A phenylalanine on a helix of the target, an ABM domain-containing protein from Erysipelotrichales, lay at the heart of the site, touched by two loops of a 117-residue nanobody. All structures and all effects on binding described here were computed, not measured.

Target sequence: MYIVLVKNKVNQSKKTEYMRDSQLFAEEMKEVAGCKDTYVLTSADYEDVIVNVEVWESKYVYEQYDGHVFLKYKEKLKSNFISNTIETYTL

Starting nanobody: QVQLQESGGGLVQPGGSLRLSCAASGSIPSPEIMGWYRQAPGKQRELVAAIARRGSTAYADSVKGRFTISRDNAKNTVYLQMNSLKPEDTAVYYCTAEEYYLLTDYWGQGTQVTVSS

Numbering runs sequentially along each chain and follows no antibody scheme. That phenylalanine, Phe70, met the binder's Ile33 in CDR1 and Tyr101 and Leu102 in CDR3. CDR2 lay against the target's Gln64, Asp66 and His68, while the binder's Glu98 and Asp105 formed salt bridges with target lysines. Each variant was compared with the parent, the best design up to that point.

According to the prediction, R54H in CDR2 made the binder no better or worse at holding the target. Histidine lost the arginine's hydrogen bond to the target's Gln64 but still touched Gln64 and Asp66, so that bond seemed dispensable.

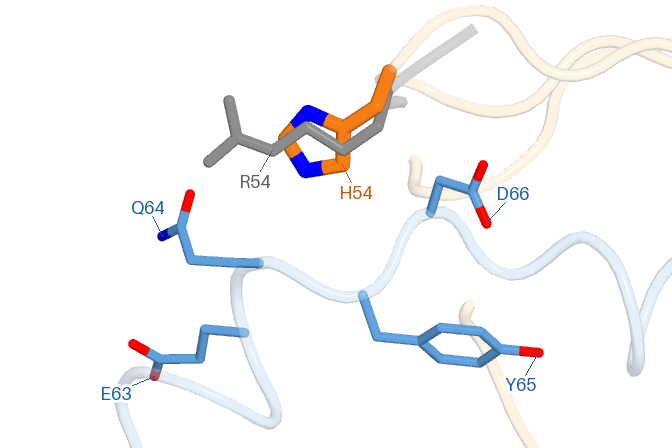
R54H near the target's Gln64 and Asp66, with the old side chain gray, the new one orange and target residues blue. In every panel, a dashed line is a polar contact in that particular model; only those that persist from model to model count as bonds in the text.

In the structural model, R54Q left binding essentially unaffected. Glutamine traded the Gln64 bond for one to the target's Glu63 backbone and stayed against Asp66. The position apparently accepted several polar side chains, and arginine remained.

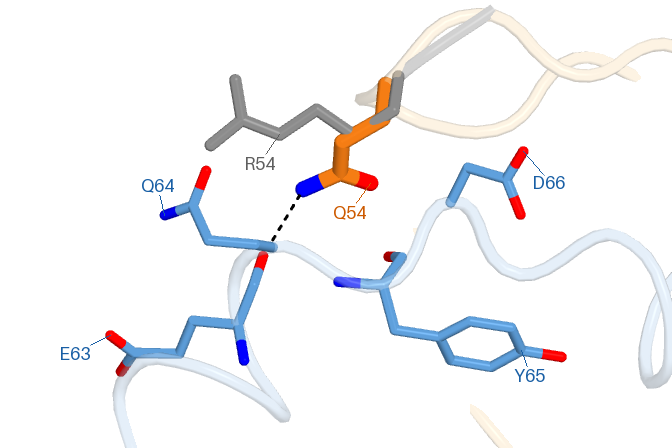
R54Q beside target residues Glu63, Gln64 and Asp66.

Judged against the parent, the Y100L variant's predicted hold was firmer. This CDR3 tyrosine had only grazed the target's Ile86, whereas leucine nestled against Tyr62, Tyr65 and Phe70. A compact hydrophobic side chain probably fitted these rings better, and the neighboring Tyr101 and Leu102 also gained contacts. This variant became the parent.

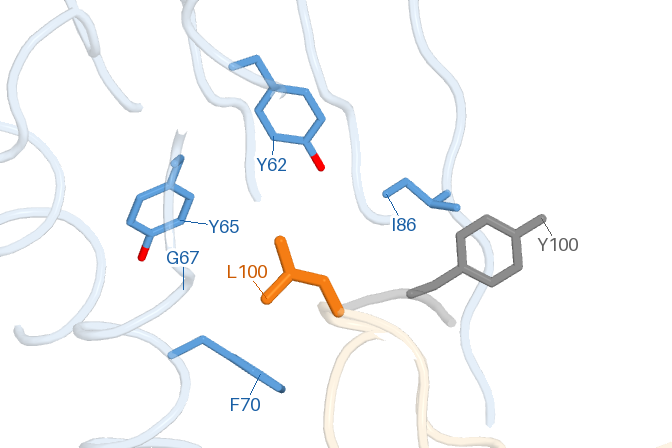
Y100L with the target's Tyr62, Tyr65, Phe70 and Ile86.

Y101R gave a looser predicted binder than the parent. The tyrosine had occupied a largely hydrophobic pocket in the target and hydrogen-bonded to Glu54. Arginine formed a salt bridge with that glutamate and a hydrogen bond to Tyr62, but lost Val4, Phe25 and Phe70. Charge pairing apparently could not compensate for the ring's broad contact.

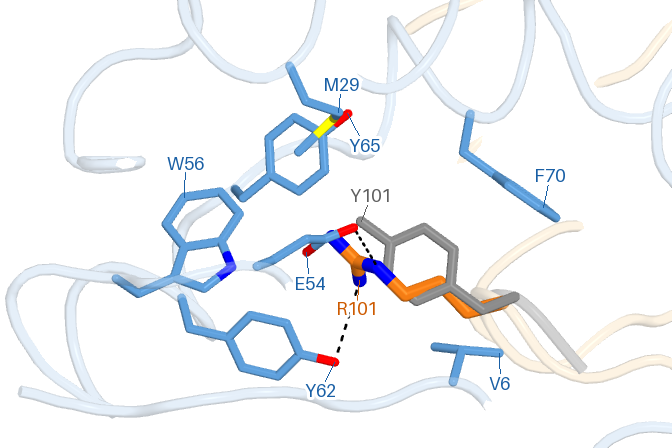
Y101R among the target's Val6, Glu54, Tyr62 and Phe70.

A52S in CDR2 was predicted to make the binder better at holding the target. Alanine had only brushed the target's Asp66 and Leu71. Serine hydrogen-bonded to the Asp66 backbone, probably securing the loop with little added bulk, and the binder's Ala58 gained contact with Leu71. The replacement was kept.

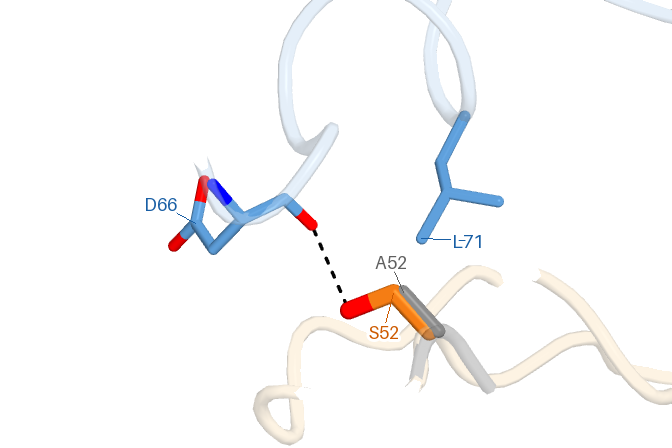
A52S next to the target's Asp66 and Leu71.

According to the model, S56T decreased binding. Threonine kept the serine's hydrogen bond to the target's Asp66 and its contact with His68, and also reached Leu71. However, the binder's Arg54 lost a bond to the Glu63 backbone and Ala58 lost Leu71, suggesting that the extra methyl group displaced CDR2.

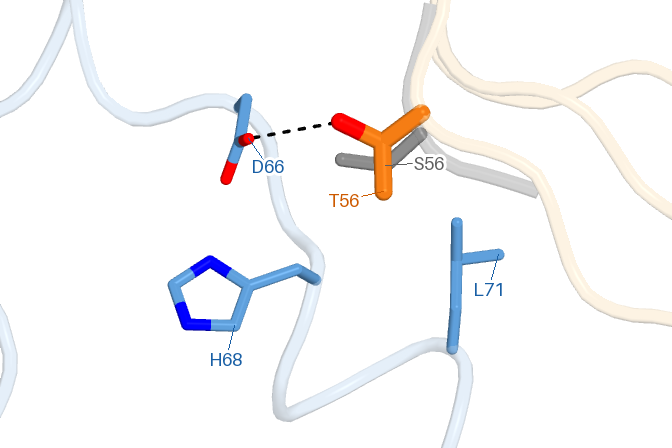
S56T with target residues Asp66, His68 and Leu71.

The L102V variant's computed hold was neither firmer nor looser than the parent's. Leucine had rested on the target's Thr85 and Ile86, while the shorter valine hardly reached that strand. The binder's Leu103 lost its backbone bond to Asn84 but gained contact with Leu77, perhaps a compensation. Leu102 stayed.

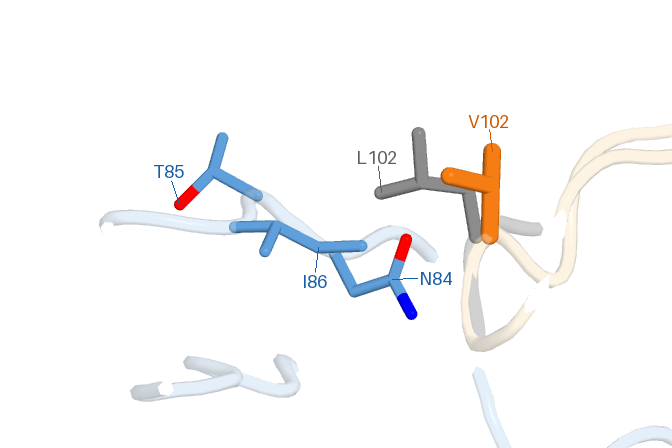
L102V alongside the target's Asn84, Thr85 and Ile86.

S56N/Y101F/L103R yielded a far looser predicted binder. The parent's Ser56 and Tyr101 had hydrogen-bonded to the target's Asp66 and Glu54, and Leu103 had lain against Lys78, Phe81 and Ser83. The variant could not be placed reliably on the target, so its contacts were unknown and no single replacement could be blamed.

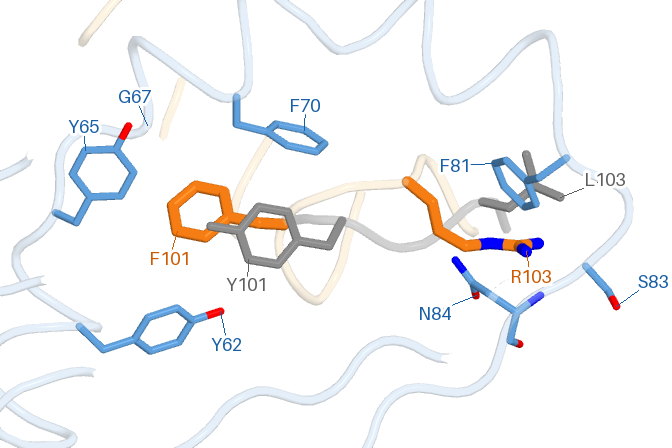
Y101F and L103R from the triple variant, with the target's Tyr62, Phe70, Phe81 and Asn84.

According to the prediction, L102F made the binder worse at holding the target. Phenylalanine touched the target's Thr85 and Ile86 as leucine had, but the binder's Ala58 lost Leu71 and Leu103 lost its backbone bond. That bond had also disappeared with valine at no net cost, so the ring's bulk may have mattered more.

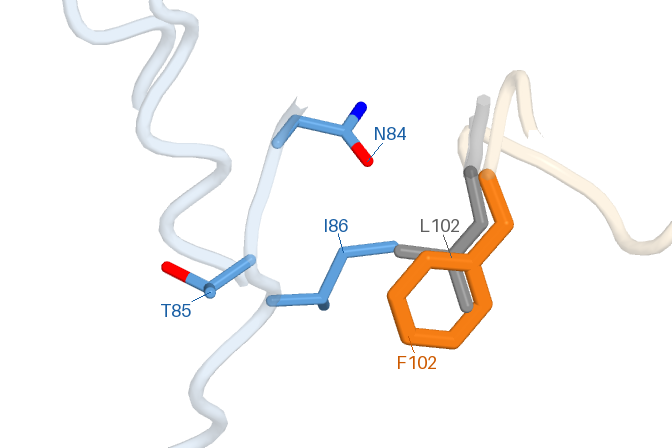
L102F beside target residues Asn84, Thr85 and Ile86.

I33W sharply decreased modelled binding. Isoleucine had sat against the target's Phe70 and Leu71, but with tryptophan no trustworthy arrangement of the complex emerged. The large indole may simply have lacked room against this helix.

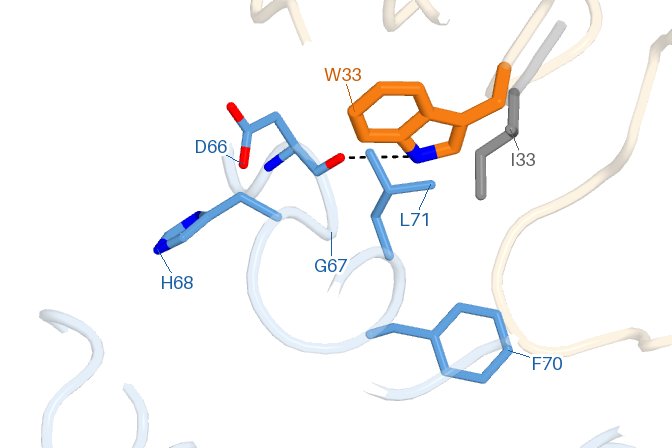
I33W with the target's His68, Phe70 and Leu71.

Against the parent, the T57Y/Y101D/L103V variant's predicted hold was looser. Residue 57 only skimmed the target's Leu71 before and after, and Val103 retained Lys78, Phe81 and the backbone bond to Asn84. Asp101 gave up the pocket contacts and put a negative charge near the target's Glu54. This was the likeliest cause, although it was not tested alone.

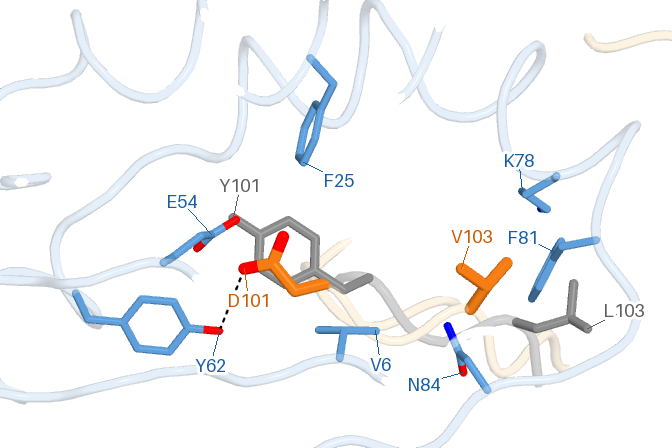
Y101D and L103V from the triple variant, with the target's Phe25, Glu54, Lys78 and Phe81.

S56A produced a tighter predicted binder than the parent. Alanine gave up the hydrogen bond to the target's Asp66, yet lay against both Asp66 and His68. Together with the threonine result, this suggested that small size mattered more here than a hydroxyl, which must shed water to form its bond. Ala56 was carried forward.

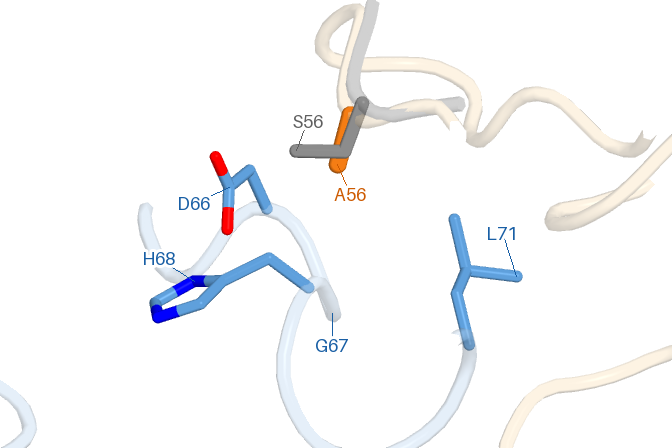
S56A near the target's Asp66 and His68.

I28T/E98S/T104S was predicted to make the binder better at holding the target. Residue 28 made no lasting contact in either form, and Ser104 came just within reach of the target's Phe81. Ser98 exchanged the glutamate's salt bridges with Lys74 and Lys78 for a hydrogen bond to Lys74. Meanwhile the binder's Tyr101 gained Tyr65 and Ile86, and Leu103 gained Phe70. CDR3 may have settled more closely, but no replacement could take sole credit. All three entered the parent.

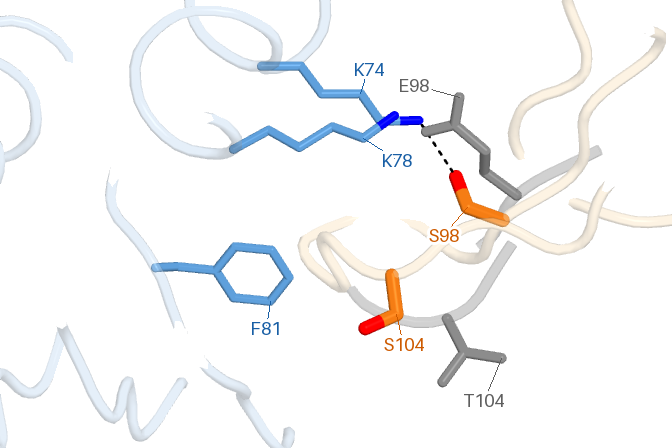
E98S and T104S from the triple variant, with the target's Lys74, Lys78 and Phe81.

In the structural model, L100F/S104N/D105Y decreased binding. Phe100 touched the target's Gly67 in place of the three rings that leucine had met, and Asn104 made only glancing contacts. Tyr105 hydrogen-bonded to Lys74 and leaned on Lys78, but the aspartate's salt bridges to both were gone. Either loss could have contributed.

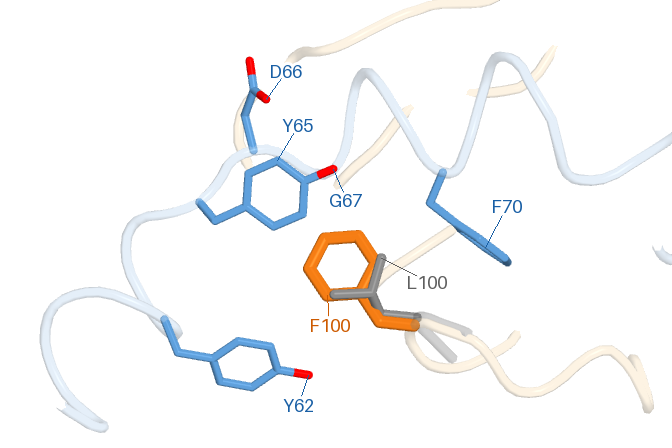
L100F from the triple variant, with the target's Tyr62, Tyr65, Gly67 and Phe70.

The S52R variant's predicted hold was much looser than the parent's. Arginine replaced the serine's bond to the target's Asp66 backbone with bonds to the Tyr62 and Tyr65 backbones. Elsewhere, the binder's Tyr37, Leu47 and Arg54 lost contacts, and Asp105 came close to the like-charged target Glu75. The long side chain seemed to have shifted the whole nanobody.

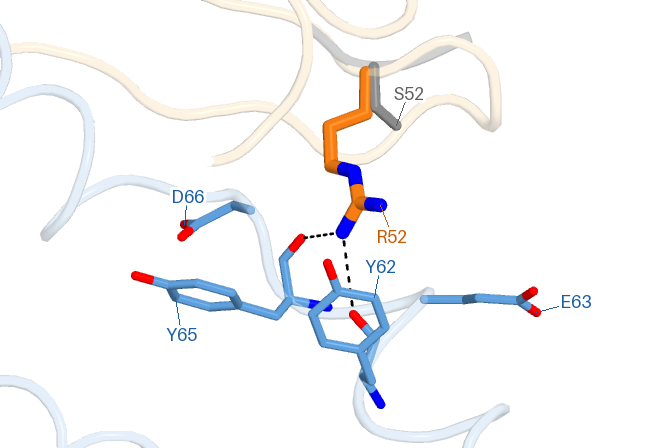
S52R near the target's Tyr62, Tyr65 and Asp66, with the old binder laid onto the new pose.

Y101W gave a predicted binder about as tight as the parent. Tryptophan kept most of the pocket, exchanging the target's Val4 for Met29 and hydrogen-bonding to Tyr62 instead of Glu54. The binder's Leu100 lost Tyr62 and Tyr65, which may have offset any benefit from the larger ring. Tyrosine was retained.

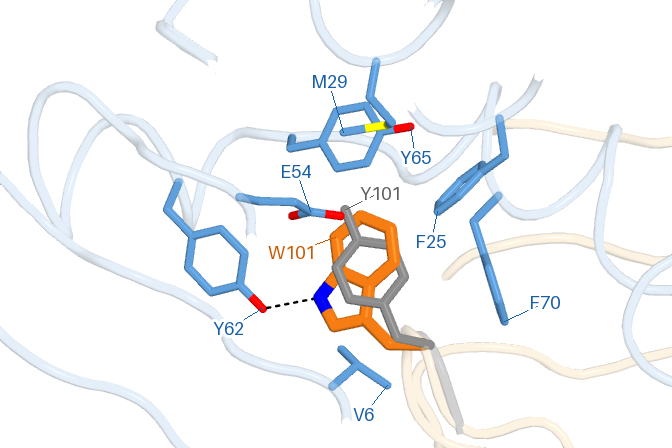
Y101W among the target's Phe25, Met29, Glu54, Tyr62 and Phe70.

The best design overall carried I28T/A52S/S56A/E98S/Y100L/T104S. It was predicted to bind far better than the starting nanobody, and its interface was modelled with confidence.

Final nanobody: QVQLQESGGGLVQPGGSLRLSCAASGSTPSPEIMGWYRQAPGKQRELVAAISRRGATAYADSVKGRFTISRDNAKNTVYLQMNSLKPEDTAVYYCTASELYLLSDYWGQGTQVTVSS

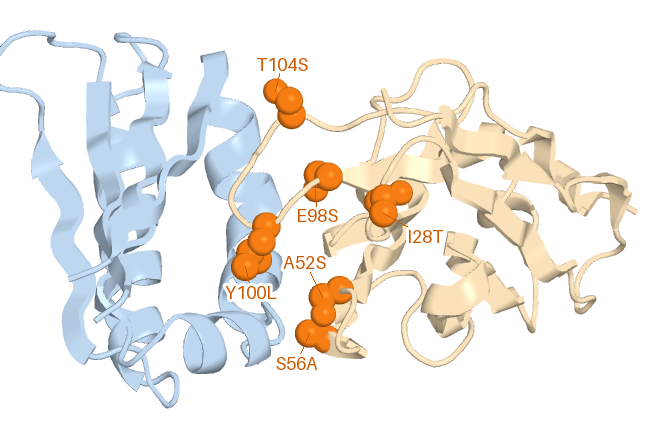
The final complex, with the target pale blue, the binder pale orange and side chains that differ from the start shown as orange spheres.

Overall, the predictions favored hydrophobic CDR3 side chains fitted around the target's Phe70. Binder position 101 did best with tyrosine or tryptophan, large rings that also offered a hydrogen bond, and poorly with charged residues. Leucine at 100 suited the target's Tyr62 and Tyr65, where the aromatic residues tried failed to settle. Leucine or valine served at 102, while Leu103 lay against Phe81 and bonded through its backbone to Asn84.

Near the target's Asp66, the predictions favored small CDR2 residues, serine at 52 and alanine at 56, while 54 tolerated several polar choices. The best design met the target's Lys74, Glu75 and Lys78 with Tyr37, Leu47, Ser98 and Asp105, and did without a second acid at 98. The changes to avoid were added bulk at binder positions 33, 52, 56 and 102, and extra polar bonds gained at the expense of the surrounding fit.